Q: Which surface of the target does this binder cover?

A: The target is TsaE, a tRNA threonylcarbamoyladenosine biosynthesis protein from the Parcubacteria group. The 94-residue minibinder lays its strands across several target strands, a helix and the neighbouring loops. All structures and outcomes here are computed rather than measured, with each mutation judged by how a prediction model scores the interface.

Q: Here is the target: MEYLTNSAEGTKTAAKKIIIKLLKRPHQGALVLVLVGELGAGKTTFVQGLAKTLGVKEKILSPTFVIQKRFMIYDLRFKNKFKNLYHLDCYRIENAKNLAGLGLEEILKDKKNLVVIEWAERVANILPADTVWLNFQHKGGDKRKITI

And the starting binder, our first reference: MKLSDVRRRLEEWLAENGATLEVIVENPGNVEDDGELYERSAFVAKFRYYGPGRLPIAESGRELKKRLRATRAVVFYSREKNYLVRLVYNRRLN

Predicted complex (target, then binder):
């Protein structure tokens, strides 16, 4: 499944379409999305669109030096199913101490959590089997490609 | 397919293409897709490419799918010279 976008608003719309589609599927633990792609490929913009759709009140920024952020979900369509949006950047995770400090296993077990993870290769072994992997590609100018 | 077999074959391909494996992990499990149940073994690897330019990710994915006999193989460009590959082995159970 592919989404071609030519603007930040297009990427945010794609995020809305994707999460609405994923809501229809049952999950035992957290709903987990993994975002893969280079800087500028639309990952942060996607998370902004996702957060807007979920009714998150805070501004979403790149988590460059903050490994984990938690946001409350307030949108009436989603709040009965999900309480929290977690945004994690695992690029700088180097050892088990960093991972243990995040409480990721507990977060992943809680079906009230929607978890967005960037750079998940070091934690892939503990992710749910039904984790959704999204590929983000820069296609020149304002054009982006999101592949599921 | 076992992690050790996947690692070995992936390392062989990487060596032929100017790259080195940095980490590989396994994420096994069962998934349901369109009413069918699958046993899934998925492997995610990070590798570094030392060749000129950028590795052609679509072509590399197709080659890895064939070489490693995967159900799916997707190569992702990350940043600098780092790449990810996700290798999926599905076996229908129903």
């Amino acid at each position: 499944m592919e989404y071609l976008t030519n603007s930040a608003e297009g990427t945010k719309t794609a995020a809305k379409k994707i999460i609405i589609k994923l809501l229809k599927r049952p999950h035992q633990g957290a709903l987990v999305l993994v975002l893969v792609g280079e800087l500028g490929a639309g990952k942060t913009t996607f998370v902004q669109g996702l957060a807007k759709t979920l009714g998150v009140k805070e501004k979403i920024l790149s988590p460059t030096f903050v490994i984990q952020k938690r946001f409350m979900i307030y949108d009436l369509r989603f709040k009965n199913k999900f309480k929290n949006l977690y945004h994690l950047d695992c690029y700088r995770i180097e050892n088990a101490k960093n991972l243990a400090g995040l409480g990721l296993e507990e977060i992943l077990k809680d079906k009230k959590n929607l978890v967005v993870i960037e750079w998940a290769e070091r934690v892939a072994n503990i992710l749910p089997a039904d984790t959704v992997w999204l590929n983000f590609q820069h296609k020149g100018g304002d054009k982006r490609k999101i592949t599921i | 397919m076992k992690l050790s077999d996947v690692r070995r074959r992936l390392e062989e391909w990487l060596a032929e293409n100017g790259a080195t494996l940095e980490v590989i992990v396994e994420n096994p499990g069962n998934v349901e897709d369109d009413g069918e149940l699958y046993e899934r073994s998925a492997f995610v690897a990070k590798f570094r490419y030392y060749g000129p330019g950028r590795l052609p990710i679509a072509e590399s994915g197709r080659e890895l799918k064939k070489r490693l006999r995967a159900t799916r193989a997707v190569v992702f460009y990350s940043r600098e010279k780092n790449y990810l590959v996700r290798l999926v082995y599905n076996r229908r159970l129903n």

What do R79A and R86K do?

A: Predicted affinity is lower. Binder R79, on strand 3, lies against target Y91 and W119, and R86, on strand 4, against target W133. Arginine suits aromatic faces, but the mutant cannot be placed reliably, and either mutation could be responsible.

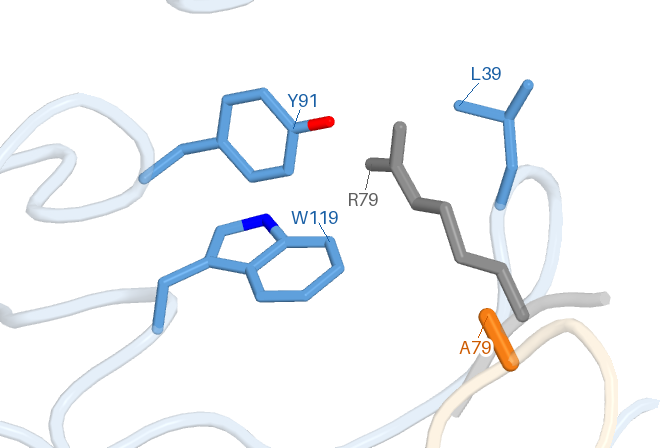
R79A, with the old side chain in gray, the new in orange, and target L39, Y91 and W119 in blue. Only one of the repeated predictions is pictured each time, with dashes for its possible hydrogen bonds; some don't hold up in repeat predictions, and the text doesn't count them.

Q: And R54K, in a loop?

A: Predicted affinity is essentially unchanged, so the reference stays. R54 forms a salt bridge with target E38. Lysine keeps the charge, though the pose is too uncertain to show whether the bridge survives.

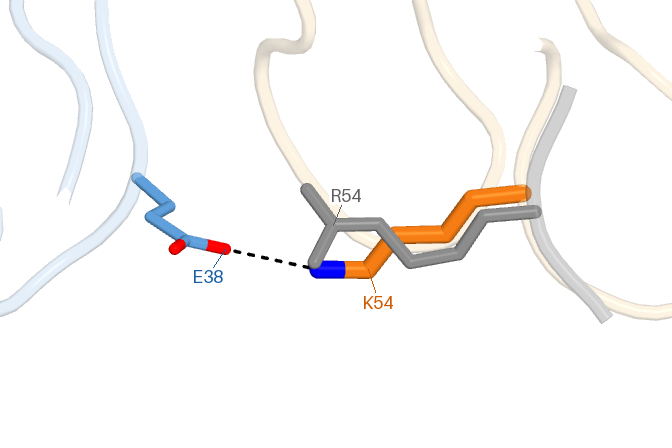
R54K beside target E38.

Q: What about P28K, on strand 1?

A: This mutant is predicted to bind far more tightly and becomes the reference. Proline only grazes target A129, and lysine has no lasting partner. However, binder N27 gains a hydrogen bond to the target N125 backbone, F76 reaches target W133, and K46 no longer sits near the like charge of target R122. Removing proline may let the strand settle better.

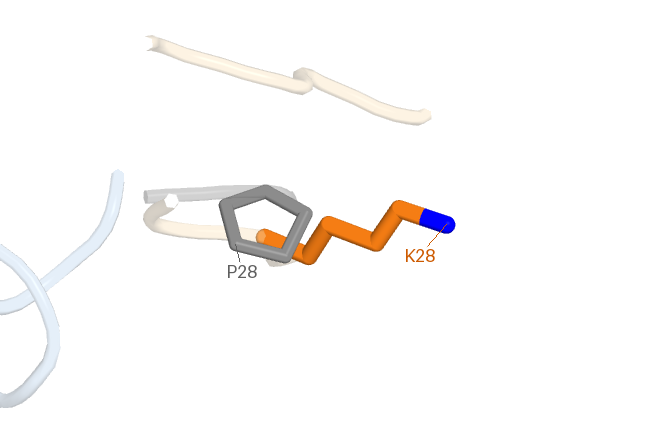
P28K, with no target residue near enough to draw.

Q: How do F76H and R86S fare?

A: They are predicted to destabilize the complex greatly. F76, on strand 3, covers target V36, W133 and N135, and binder R86 shares that tryptophan. Smaller polar side chains probably cover this largely hydrophobic patch poorly, though no dependable pose confirms it.

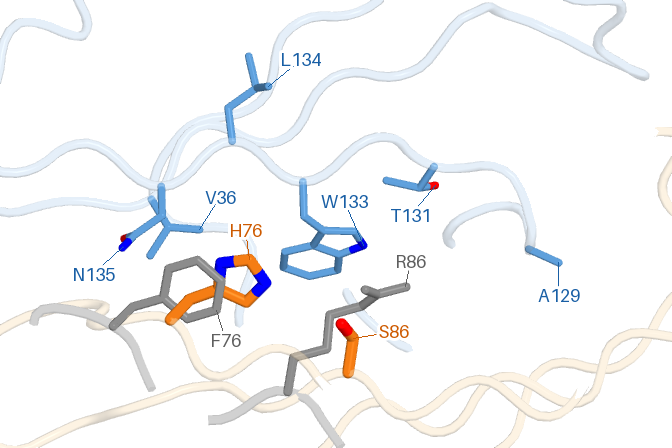
F76H and R86S near target V36, W133 and N135.

Q: N27H with R40P?

A: Predicted affinity is much lower. N27, on strand 1, hydrogen-bonds to the target backbone at A124, N125 and L127, while R40, on strand 2, does so at target A129. Histidine may not fit that network, and proline may distort the strand. The pose is uncertain, and their effects cannot be separated.

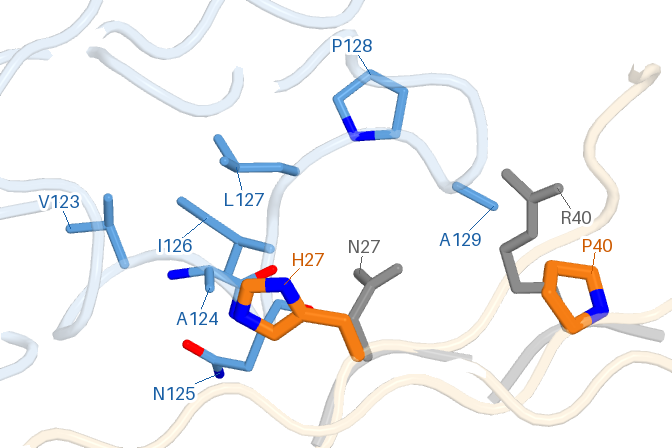
N27H and R40P laid onto the earlier pose, near target A124, N125, L127 and A129.

Q: And N27D with L84F?

A: This is expected to be a far weaker binder, with no trustworthy pose. Aspartate lacks the amide with which N27 can donate hydrogen bonds to backbone carbonyls. On strand 4, phenylalanine may be too bulky where L84 meets target V36 and E121.

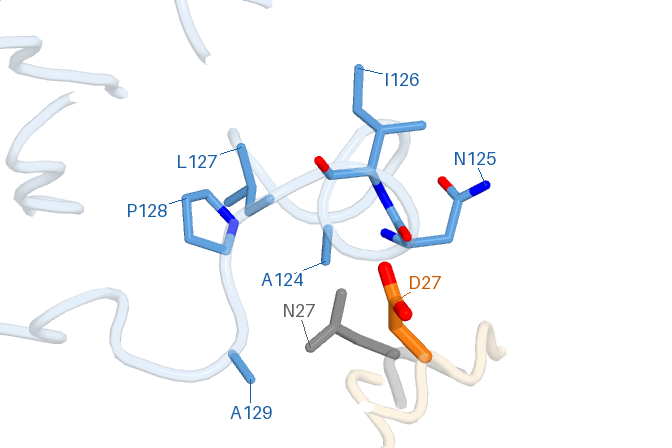
N27D laid onto the earlier pose, near target A124, N125 and L127.

Q: What does R54W do?

A: The mutant is predicted to bind much more weakly. The salt bridge to target E38 goes, tryptophan finds no steady partner, and binder K46 again approaches target R122. Since lysine is tolerated in the starting design, positive charge seems to be what matters here.

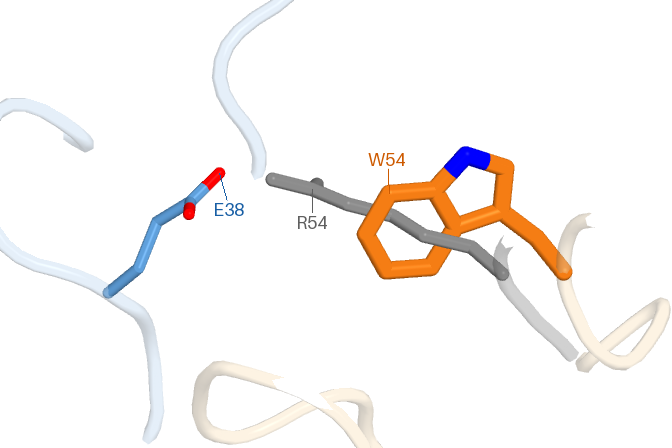
R54W beside target E38.

Q: V44L together with R72E?

A: The pair is far inferior by the score. On strand 2, leucine meets target E121, A124 and W133 as valine does, but binder V25, K46 and L84 lose contacts, perhaps displaced by its bulk. On strand 3, glutamate loses R72's hydrogen bond to the target I148 backbone. Either could matter.

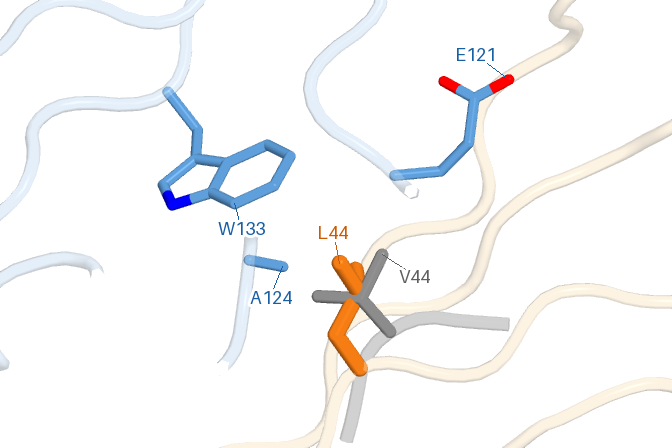
V44L among target E121, A124 and W133.

Q: G29R, on strand 1?

A: Predicted affinity is far lower. Glycine just brushes target A129, so there may be little room for a side chain, or the backbone may need glycine's flexibility. The mutant has no reliable placement to settle this.

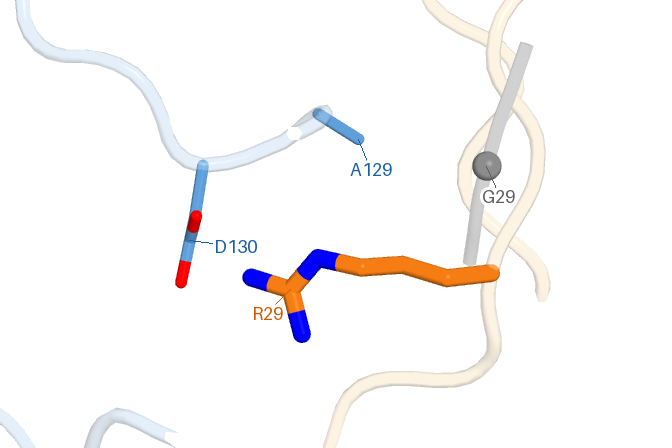
G29R near target A129 and D130.

Q: How about V25I and R72A?

A: They are predicted to destabilize the complex. On strand 1, isoleucine extends V25's contact with target A124 to target R122 and N125, while alanine gives up the bond to target I148. Wider contact does not guarantee a better interface, though neither mutation is isolated.

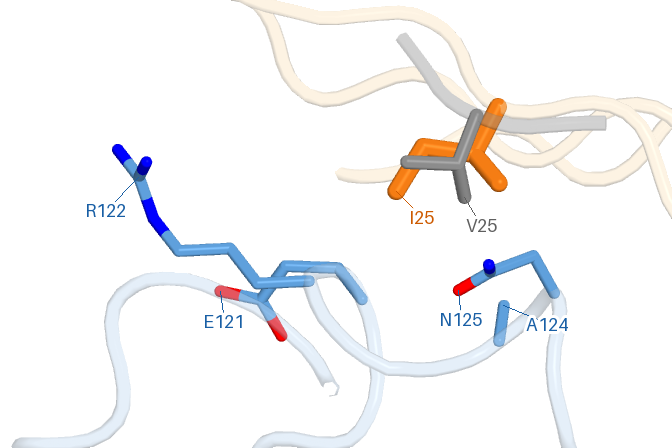
V25I near target R122, A124 and N125.

Q: A58D with S78L?

A: This is expected to be a stronger binder, and both mutations enter the reference. On helix 2, where alanine has no partner, aspartate forms a salt bridge with target K145. On strand 3, leucine trades a backbone hydrogen bond with target E38 for light contacts around target V36, W119 and E121. Binder V75 gains a backbone hydrogen bond to target N135, while V25 and K46 of the binder lose contacts. The new charge pair plausibly helps, but cannot take sole credit.

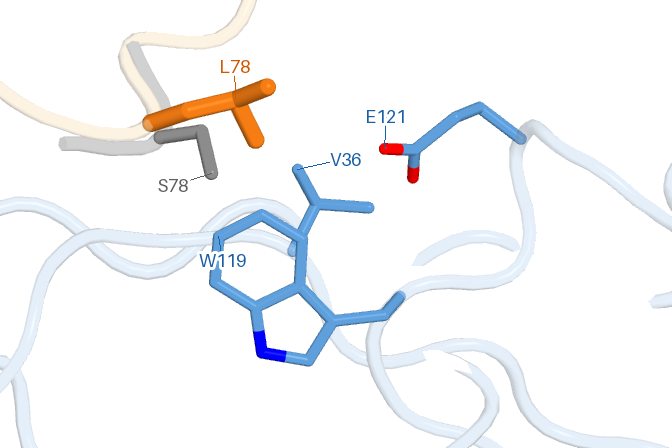
S78L near target V36, W119 and E121.

Q: What happens with F76W and L84N?

A: The mutant is predicted to bind far more weakly, and its pose is unresolved. Both original residues rest against target V36. Tryptophan may overfill that spot, while asparagine puts a polar group in place of a hydrophobic one.

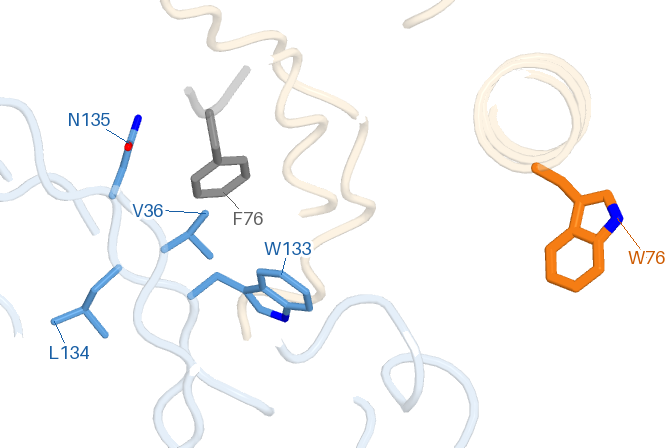
F76W laid onto the earlier pose, near target V36, W133 and N135.

Q: V23K and D33E, both on strand 1?

A: Predicted affinity is higher, making this the reference. Neither original residue holds the target, nor does K23, and E33 only skims target R25. Elsewhere, binder V25 regains target A124, and binder R40 and R86 add contacts with target A129, while R72 loses its bond to target I148. The mutated residues' own contacts do not explain the gain.

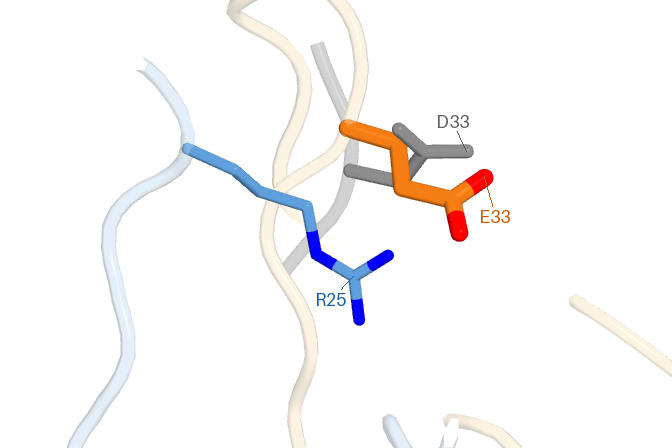
D33E beside target R25.

Q: And R40W?

A: It is predicted to destabilize the complex severely. Arginine lies against target A129 and hydrogen-bonds to its backbone, whereas tryptophan hardly reaches it. Binder A42 picks up that alanine, but binder N27, V31 and I57 lose contacts, suggesting that R40 helps hold the wider interface in place.

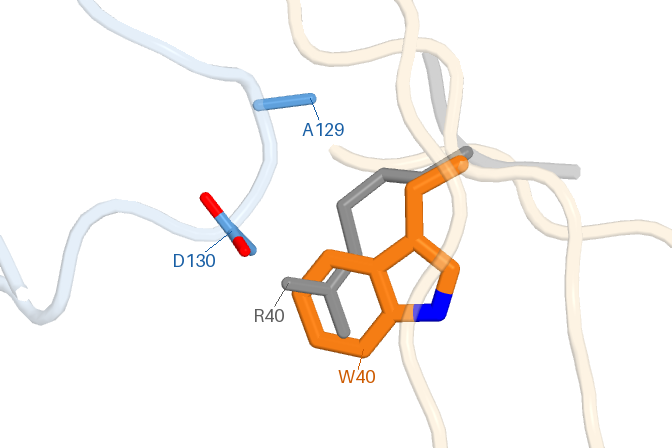
R40W near target A129 and D130.

Q: G29A with R79S?

A: This mutant is far inferior by the score. Alanine grazes target A129 as glycine does. Serine loses R79's contact with target W119 and its salt bridge to target E121, and binder N27 loses its bond to target A124. Escaping the like charge of target R122 apparently does not compensate, though G29A may share the blame.

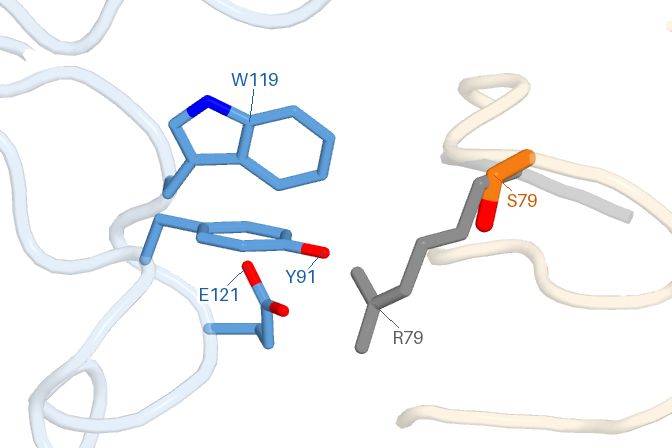
R79S near target Y91, W119 and E121.

Q: D5E, on helix 1?

A: Predicted affinity stays about level, and the reference keeps D5. Neither acidic side chain has a lasting contact with the target.

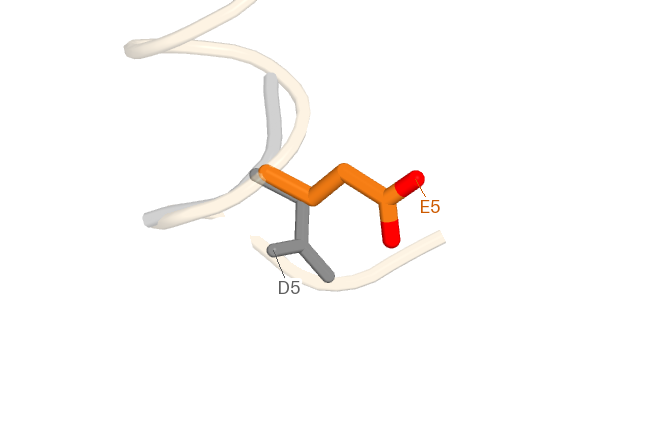
D5E, with no target residue near enough to draw.

Q: What about V31S and L78M?

A: The result is expected to be a weaker binder. V31, on strand 1, sits against target A129 and D130, while serine only brushes the latter. Methionine settles against target W119 and E121, and binder N27 reaches target A129, but R40 loses its hydrogen bond there. A looser hold on that loop may outweigh the gains.

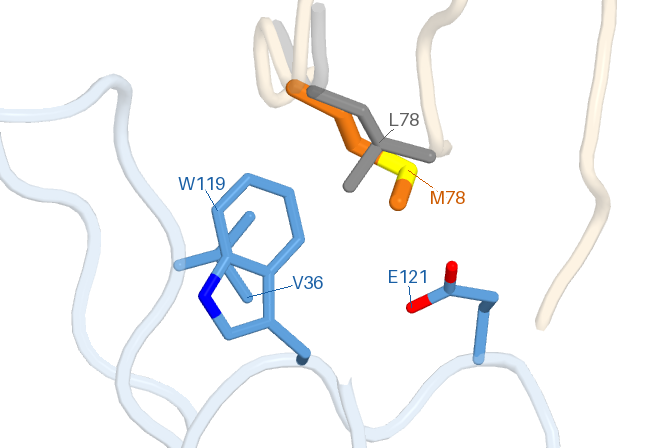
L78M near target V36, W119 and E121.

Q: K28S with K46T?

A: Predicted affinity is lower. Serine, like lysine in this reference, only skims target A129. On strand 2, threonine gains a contact with target E121, but binder V25 loses target A124, and binder R40 and R86 lose contacts with target A129. These indirect losses may explain the drop.

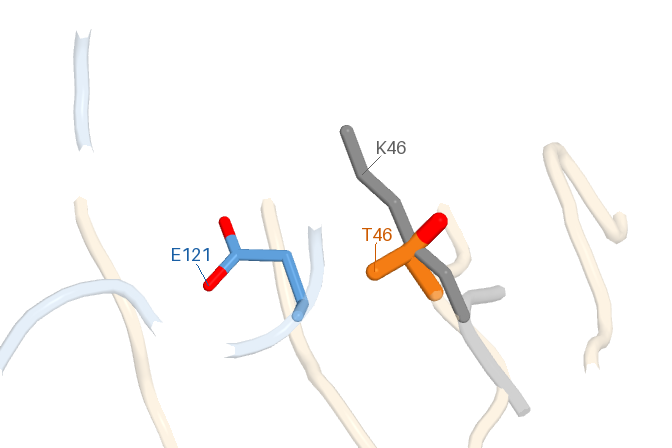
K46T beside target E121.

Q: Which design is best overall?

A: The one carrying V23K, P28K, D33E, A58D and S78L. It is far superior to the start by the score, and its interface is predicted with confidence.

Its sequence is: MKLSDVRRRLEEWLAENGATLEKIVENKGNVEEDGELYERSAFVAKFRYYGPGRLPIDESGRELKKRLRATRAVVFYLREKNYLVRLVYNRRLN

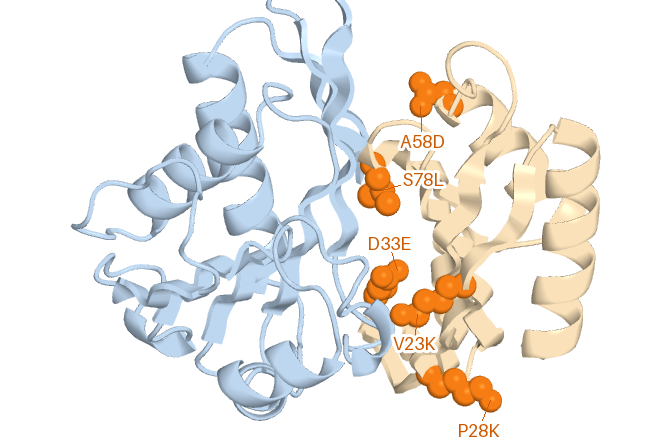
The final complex, with the target pale blue, the binder pale orange and side chains that differ from the start as orange spheres.

Q: What does this target want from a binder?

A: The predictions favor a closely fitted hydrophobic centre, with binder V44, F76 and L84 around target W133. Beside it, they favor hydrogen-bond donors at binder N27, R40 and R86 for the target backbone from A124 to T131, supported by valines at 25 and 31 and glycine at 29. Charges should be complementary: a positive residue at 54 for target E38, aspartate at 58 for target K139 and K145, and arginine at 79 for target E121 and W119.

They disfavor proline at binder position 28, arginine at 29 and tryptophan at 40 or 54. Replacing N27, or making the centre bulkier or more polar, also looks costly, although that evidence comes only from paired mutations.